Scientist: How can a small helical protein grip a surface where greasy aromatic rings lie among charged side chains? The target is an endonuclease from Atlauavirus tusconc8, and the starting design is a two-helix minibinder.

Target: MPQKTDSLNASKSGQRFEVRGRELFERLGYPVLHLKKQFVERDLDYYKLFRISNHPFLELGYKNSFNVDGYSPDLKCILELKGTKQEAGTAQEKIGWDYWKIIEGVYATTGCHLLYIFQGCMEKHPCAIAFENQLKKSGVKGVTILKESEITKEVLDNLKKVCYNNRSV

Starting binder: MTIEEEIEDSEEEIEQMKQVIKLQLERVKKNPSTQEKELYYKLKLALRAEKRDLRRLRRELRRERRRERRR

This is the structural model for those sequences.
Amino acid sequence: MPQKTDSLNASKSGQRFEVRGRELFERLGYPVLHLKKQFVERDLDYYKLFRISNHPFLELGYKNSFNVDGYSPDLKCILELKGTKQEAGTAQEKIGWDYWKIIEGVYATTGCHLLYIFQGCMEKHPCAIAFENQLKKSGVKGVTILKESEITKEVLDNLKKVCYNNRSV
Amino acid sequence: MTIEEEIEDSEEEIEQMKQVIKLQLERVKKNPSTQEKELYYKLKLALRAEKRDLRRLRRELRRERRRERRR
């Protein structure tokens, strides 16, 4: 009989990974915005940075926004959080949608770097390794792939330095 | 975020995926390269997975409503 240690988490549907990832960043000193009011109170454009509405498919008549999982103002990064409780789940099958959004420039329209973060069983899944390799071969810029378990304050502090060190003052 | 809000988000994403799949199919028809075909099939897999998650969310909503009616 198969054994499941995490199958009966008592929360809604999978929000736990998104919440967990945002709380990790917060504990490490990097706020993550995900509610419209958080953007408004900081004079940040919610429809540019979180519900991405100015994307390359407007010209083809597609008018709906592409939603992200969070925005880090201190890193100037978009967050996508990809986790699963099971080795064989839907997260692995959905990765092609995220790949397509990356290579088609959906995230690039924000002007922000993308942090794509694998969580739980996704961290070690062969599809995550293949995904990273495929992105490297594509030559796309502006994306960093992280494993949630390896994220420390030092990792985020170094990401911040890389972003600011590449800027002209 | 409520289960109802998660369902709405999933439904919108499914419609996004459907539109993108139509676009990618037209690309394959014009340029039937291995790369374009692989992208098309990956998108179809992702749509199937999102639909599966939506069915799960709808079951969870029904369970939540049953618990609320008990008292």
């Amino acid at each position: 009989m198969p054994q499941k240690t995490d199958s009966l988490n008592a929360s809604k549907s999978g929000q736990r990974f998104e919440v967990r990832g945002r709380e990790l960043f917060e504990r490490l000193g990097y706020p993550v915005l995900h509610l419209k009011k958080q953007f408004v109170e900081r004079d940040l454009d919610y429809y540019k940075l979180f519900r991405i509405s100015n994307h390359p498919f407007l010209e083809l008549g597609y008018k709906n926004s592409f939603n992200v999982d969070g925005y880090s103002p201190d890193l100037k990064c978009i967050l996508e959080l990809k986790g699963t409780k099971q080795e064989a789940g839907t997260a692995q099958e959905k990765i092609g949608w995220d790949y397509w959004k990356i290579i088609e420039g959906v995230y690039a329209t924000t002007g922000c770097h993308l942090l794509y973060i694998f969580q739980g069983c996704m961290e070690k899944h062969p599809c995550a390794i293949a995904f990273e390799n495929q992105l490297k071969k594509s030559g796309v810029k502006g994306v960093t792939i992280l494993k949630e378990s390896e994220i420390t304050k030092e990792v985020l502090d170094n990401l911040k330095k890389v972003c600011y060190n590449n800027r002209s003052v | 975020m409520t289960i109802e809000e998660e369902i709405e988000d999933s439904e919108e994403e499914i419609e996004q995926m459907k539109q993108v799949i139509k676009l990618q199919l037209e690309r394959v028809k014009k340029n039937p390269s291995t790369q374009e075909k692989e992208l098309y099939y990956k998108l179809k897999l992702a749509l199937r997975a999102e639909k599966r998650d939506l069915r799960r969310l709808r079951r969870e909503l029904r369970r939540e409503r049953r618990r609320e009616r008990r008292r």

Colleague: It has to cover rings without stranding charges. All the structures and outcomes here are computed predictions, not measurements.

Scientist: The opening round changes the binder by L to F at position 23, E to A at position 26 and L to I at position 45. What is the net effect?

Colleague: A large predicted gain in binding, so this becomes the parent sequence. On the first helix, L23 rests against target F57, whereas the broader F23 reaches target L60 and W100, plausibly burying more nonpolar surface. On the second, I45 sits closer against target E93. Position 26 makes no lasting contact. No mutation can claim the credit alone.

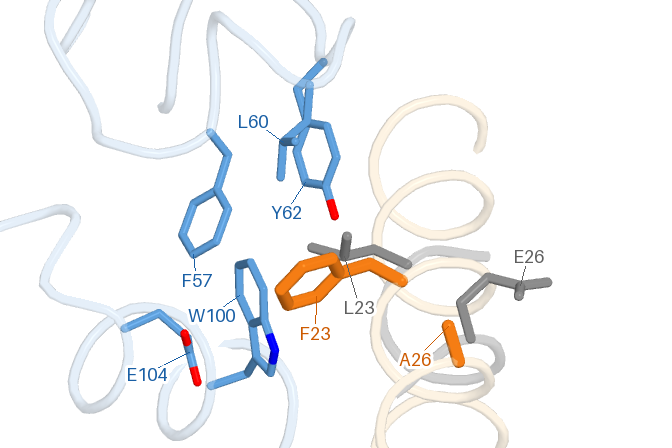
Binder L to F at position 23 and E to A at position 26 near target F57, L60 and W100, with old side chains gray, new ones orange and target residues blue. Dashes in these pictures mark polar contacts in a single prediction; the text counts only contacts that most of the models share.

Scientist: Does it bind better with Q to N at position 16 and V to G at position 20?

Colleague: Yes, it is predicted to, and both are carried forward. The shorter N16 keeps a hydrogen bond to the target's S65 backbone and adds bonds to target Y62. G20 surrenders most of valine's contact with the target's rings, perhaps letting the helix settle closer.

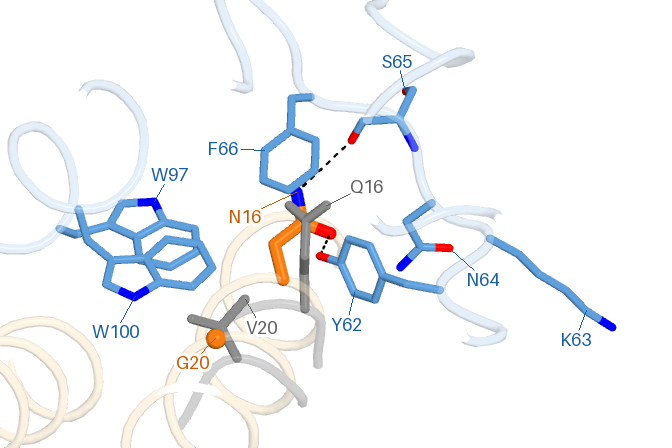
Q to N at position 16 and V to G at position 20, with target Y62, S65, W97 and W100.

Scientist: Tell me whether affinity improves with E to K at position 12, A to K at position 46 and R to Q at position 56.

Colleague: No, predicted affinity drops sharply, and the parent sequence stays. No reliable complex emerges, so I can only infer causes. Binder E12 pairs with target R51 and binder A46 lies against target K94, so both lysines would face positive charges.

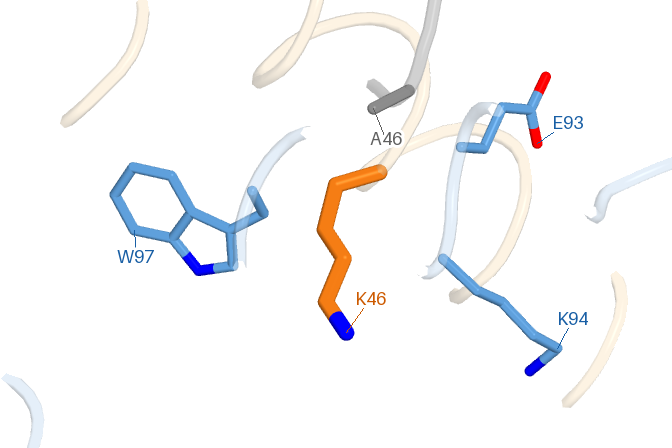
A to K at position 46, with target E93, K94 and W97.

Scientist: Is it bad news to make I to T at position 3, E to M at position 6, R to G at position 56 and E to D at position 60?

Colleague: No, good news: predicted binding rises, giving a new parent sequence. Binder T3 gains a hydrogen bond to target K12, and M6 extends glutamate's contact with target Q15 to S11 and K12. Binder D60 trades target S11 for N9 and a salt bridge to K12, which binder E64 now also pairs with. Position 56 remains marginal. Surrounding that lysine probably helps.

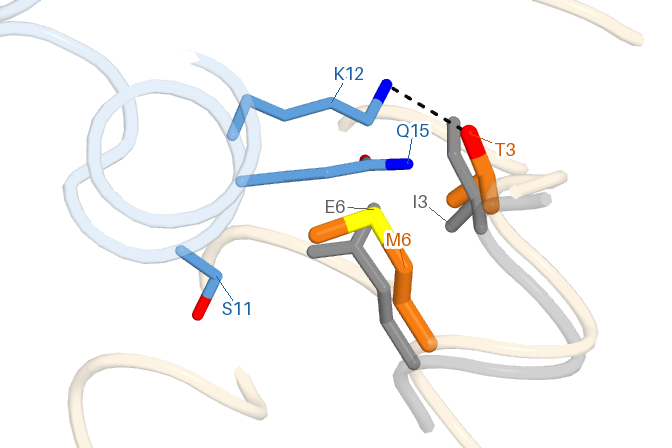
E to M at position 6 and I to T at position 3, with target S11, K12 and Q15.

Scientist: D to A at position 9, R to K at position 27, E to T at position 38 and E to Q at position 50 would impair recognition. True?

Colleague: Not true; predicted recognition stays steady, and the parent sequence stands. Binder K27 preserves the salt bridge to target E104, while Q50 replaces the one to target K94 with a hydrogen bond. The other positions contribute little contact.

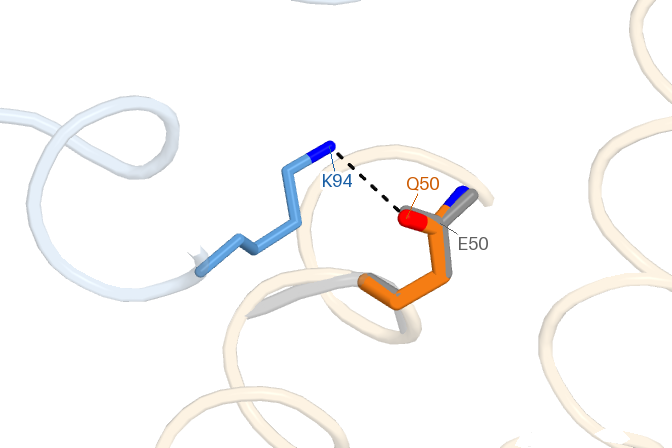
E to Q at position 50, with target K94.

Scientist: What is the net effect of M to E at position 6, N to Q at position 16, G to V at position 20 and F to L at position 23?

Colleague: A large predicted loss, so these reversions are dropped. Binder E6 releases target S11 and K12, Q16 loses a backbone hydrogen bond with target Y62, and L23 retains only target F57. V20 regains contact with the target's tryptophans, so filling that space evidently cannot compensate.

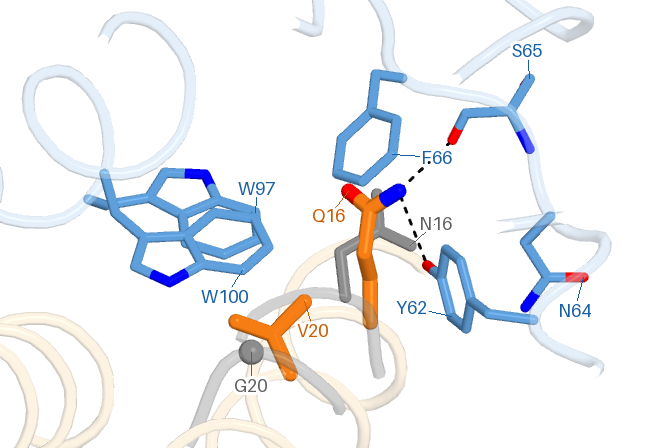
N to Q at position 16 and G to V at position 20, with target Y62, F66, W97 and W100.

Scientist: Is binding better with I to K at position 45, E to R at position 50, D to E at position 53 and E to K at position 64?

Colleague: No, the prediction is worse, and we keep the parent sequence. Binder R50 puts a positive charge beside target K94, and K64 abandons the salt bridge to target K12. K45 and E53 retain their predecessors' contacts, making the charge reversals the likelier causes.

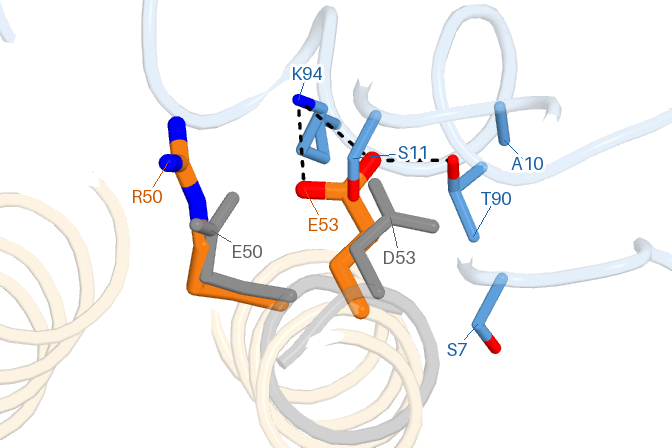
D to E at position 53 and E to R at position 50, with target T90 and K94.

Scientist: Does affinity improve with F to H at position 23, R to K at position 27, R to E at position 63 and E to T at position 68?

Colleague: No, modelled affinity is steady, so they aren't adopted. Binder H23 exchanges nonpolar packing for a hydrogen bond to target Y62, which may compensate. K27 still pairs with target E104, and the other positions stay clear of the target.

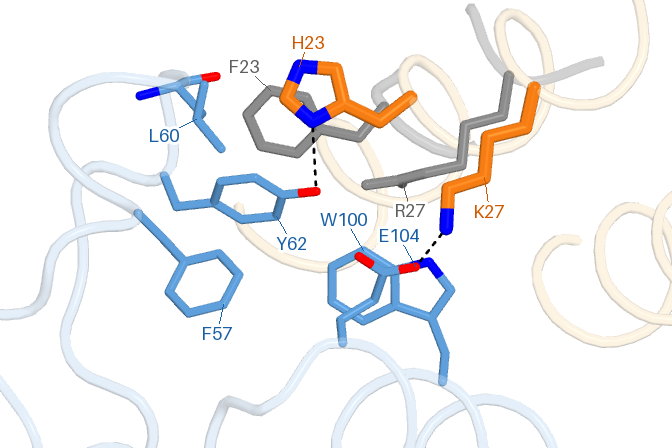
F to H at position 23 and R to K at position 27, with target F57, Y62, W100 and E104.

Scientist: Is there bad news in F to M at position 23, R to F at position 27, L to K at position 39 and R to K at position 59?

Colleague: No, the predicted news is neutral, and the parent sequence holds. Binder M23 covers the same patch as phenylalanine. F27 forfeits the bridge to target E104, and K39 keeps target Y99 but loses W100, so those contacts look dispensable. Position 59 has no partner.

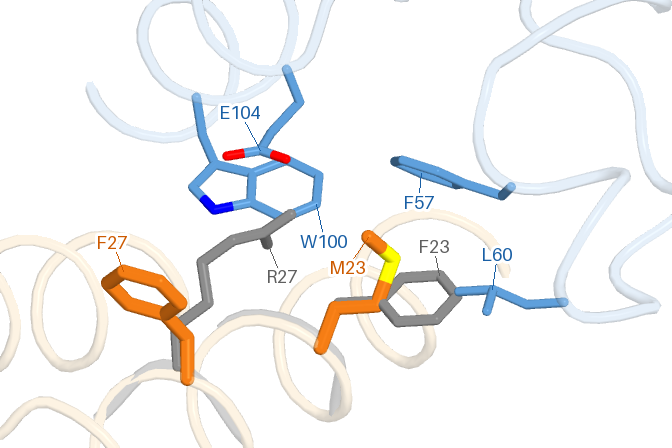
F to M at position 23 and R to F at position 27, with target F57, L60, W100 and E104.

Scientist: T to W at position 3, M to W at position 17, A to D at position 46 and E to Y at position 64 would impair recognition. True?

Colleague: True, severely in the prediction, so they are discarded. With no trustworthy placement, the cause is uncertain. Binder T3 and E64 lose the groups that bond to target K12, while tryptophan at 17 may crowd target W97, and aspartate may not fit alanine's space against target K94.

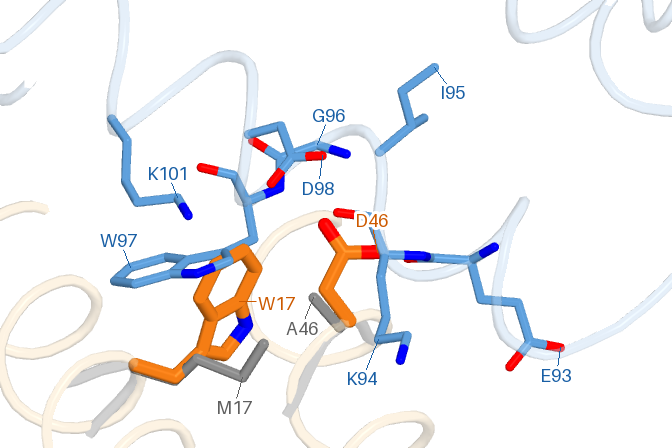
M to W at position 17 and A to D at position 46, laid onto the parent sequence's pose near target K94 and W97.

Scientist: What is the net effect of F to D at position 23, K to A at position 30 and K to D at position 42?

Colleague: No net effect is predicted, so nothing carries forward. Binder D23 leaves the nonpolar patch and hydrogen-bonds to target Y62, while N16 loses its bonds there. New contacts, including binder D9 with target R51, may offset that. Positions 30 and 42 hardly engage the target.

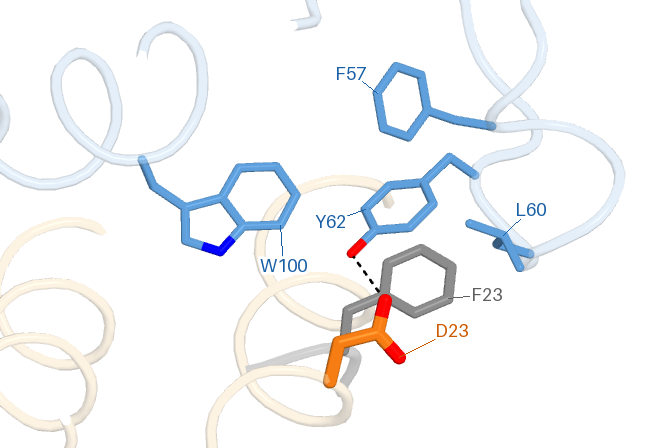
F to D at position 23, with target F57, L60, Y62 and W100.

Scientist: Does it bind better with E to L at position 12 and D to L at position 60?

Colleague: No, about the same by prediction, leaving the parent sequence in place. Binder L12 meets target N64 instead of R51, which binder D9 takes over. The leucine at 60 lies against target D6, N9 and K12. Both salt bridges to that lysine vanish, so packing can apparently substitute.

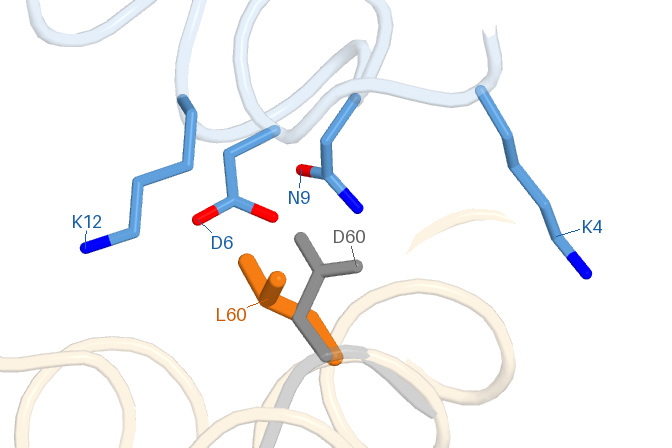
D to L at position 60, with target D6, N9 and K12.

Scientist: Does affinity improve with E to L at position 13, L to Y at position 39, R to K at position 52 and E to K at position 64?

Colleague: No, predicted affinity falls steeply, with no dependable complex, and we discard them. Leucine cannot reproduce binder E13's hydrogen bond to target W97 or its bridge to K101. Tyrosine may crowd target Y99 and W100, and binder K64 could repel target K12. Any might contribute.

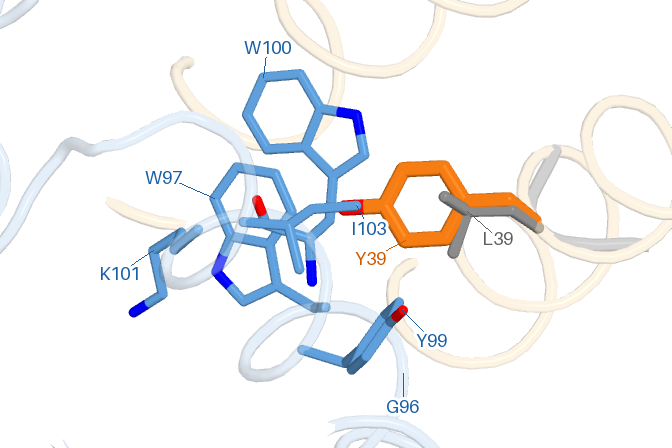
L to Y at position 39, laid onto the parent sequence's pose near target Y99 and W100.

Scientist: Are F to I at position 23, R to A at position 27, E to A at position 50 and R to Y at position 59 bad news?

Colleague: No, predicted binding is level, and the parent sequence remains. Binder I23 still covers target F57, L60 and W100, and Y59 stays unengaged. The alanines remove salt bridges to target E104 and K94, suggesting neither is essential, perhaps because binder D53 also pairs with K94.

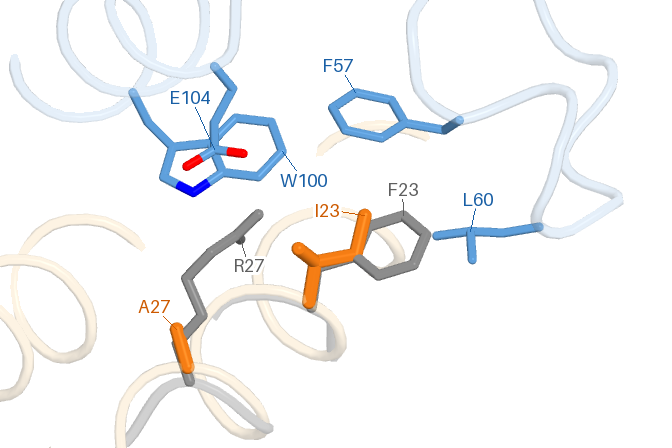
F to I at position 23 and R to A at position 27, with target F57, L60, W100 and E104.

Scientist: I to V at position 7, R to K at position 27, K to I at position 37 and K to Q at position 42 would impair recognition. True?

Colleague: Not true; computed recognition holds steady, as does the parent sequence. Binder positions 7 and 37 lack partners, K27 maintains the bridge to target E104, and Q42 only grazes target G96 and Q134, as lysine does.

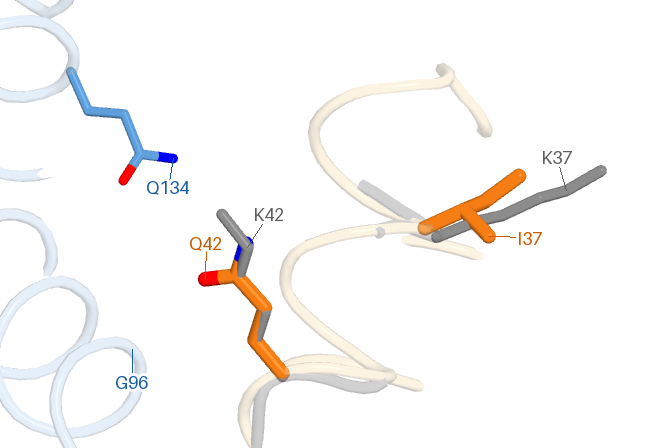
K to Q at position 42 and K to I at position 37, with target G96 and Q134.

Scientist: What is the net effect of Q to F at position 19, E to D at position 50 and D to E at position 60?

Colleague: None is predicted, so we pass over them. Binder F19 adds target F57 to its contact with Y62, and D50 still pairs with target K94. The longer E60 loses its bonds to target N9 and K12, so gains and losses may cancel.

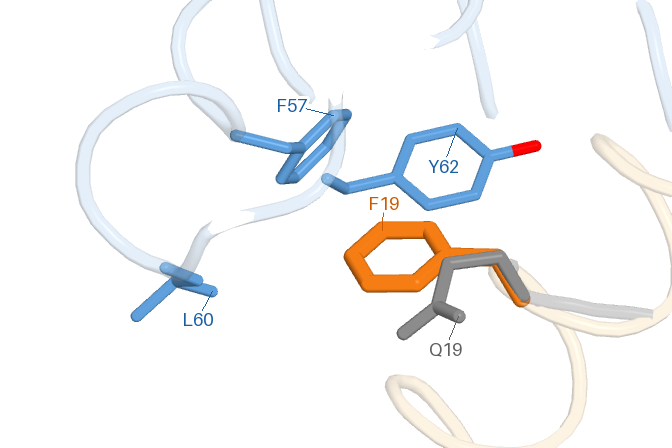
Q to F at position 19, with target F57, L60 and Y62.

Scientist: Is binding better with M to V at position 6, M to I at position 17, F to L at position 23 and E to K at position 50?

Colleague: No, it is predicted to be worse, and the parent sequence stays. Binder V6 loses methionine's contacts around target K12, and K50 brings like charge beside target K94, echoing the earlier arginine. I17 still meets target W97, while L23 keeps target W100 but trades F57 and L60 for Y62.

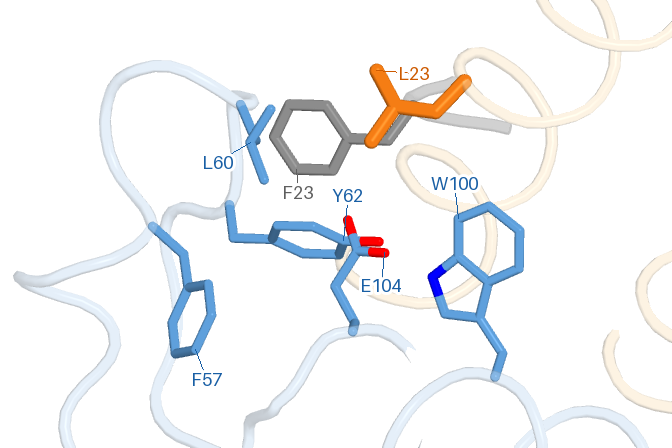
F to L at position 23, with target F57, L60, Y62 and W100.

Scientist: Does affinity improve with M to T at position 1, F to N at position 23 and A to R at position 46?

Colleague: No, modelled affinity drops greatly, so none is kept. Binder T1 loses a backbone bond to target Q15. N23 hydrogen-bonds to target L60's backbone and Y62, while N16's bonds to Y62 disappear. R46 presses against target K94 and W97. Since histidine and aspartate are tolerated at 23, I suspect the bulky arginine.

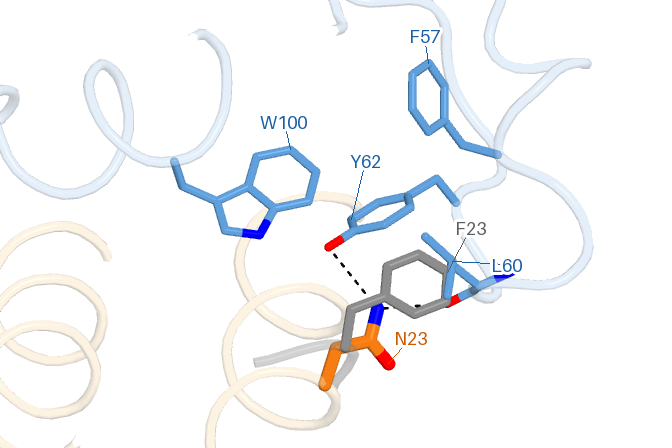
F to N at position 23, with target F57, L60, Y62 and W100.

Scientist: Are I to K at position 45, R to L at position 52 and R to W at position 63 bad news?

Colleague: No, the prediction is neutral, and the parent sequence is unchanged. Binder K45 still rests on target E93, L52 swaps a salt bridge with E93 for packing against target T90, and W63 finds no partner. This edge seems accommodating.

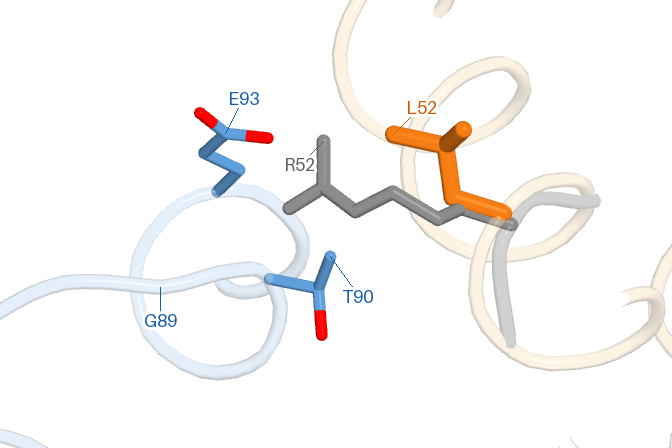
R to L at position 52, with target G89, T90 and E93.

Scientist: Which design comes out best overall?

Colleague: The one combining the mutations of rounds one, two and four, predicted to bind far better than the start.

Final binder: MTTEEMIEDSEEEIENMKQGIKFQLARVKKNPSTQEKELYYKLKIALRAEKRDLRGLRRDLRRERRRERRR

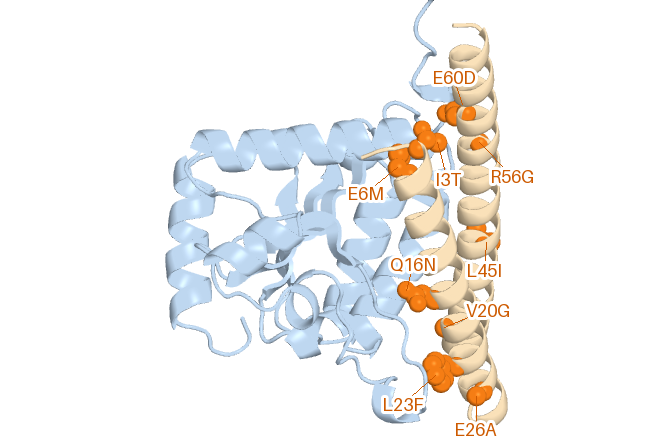
The final complex, with target pale blue, binder pale orange and side chains that differ from the start as orange spheres.

Scientist: So what does this target want from a binder?

Colleague: The predictions favor N16 paired with G20 beside target Y62 and W97, with binder E13, M17 and L43 also meeting W97. They favor T3 and the long, flexible M6 around target K12, and an acidic D53 by target K94. Binder F23 covers the nonpolar patch, though methionine, isoleucine and some polar residues are tolerated, and the salt bridges from positions 27, 50 and 52 appear optional.

Since mutations come in groups, the warnings are inferences. Keep binder position 46 small and uncharged, and avoid positive charge at 50 and probably at 12 and 64, where it would face the target's own lysines and arginine.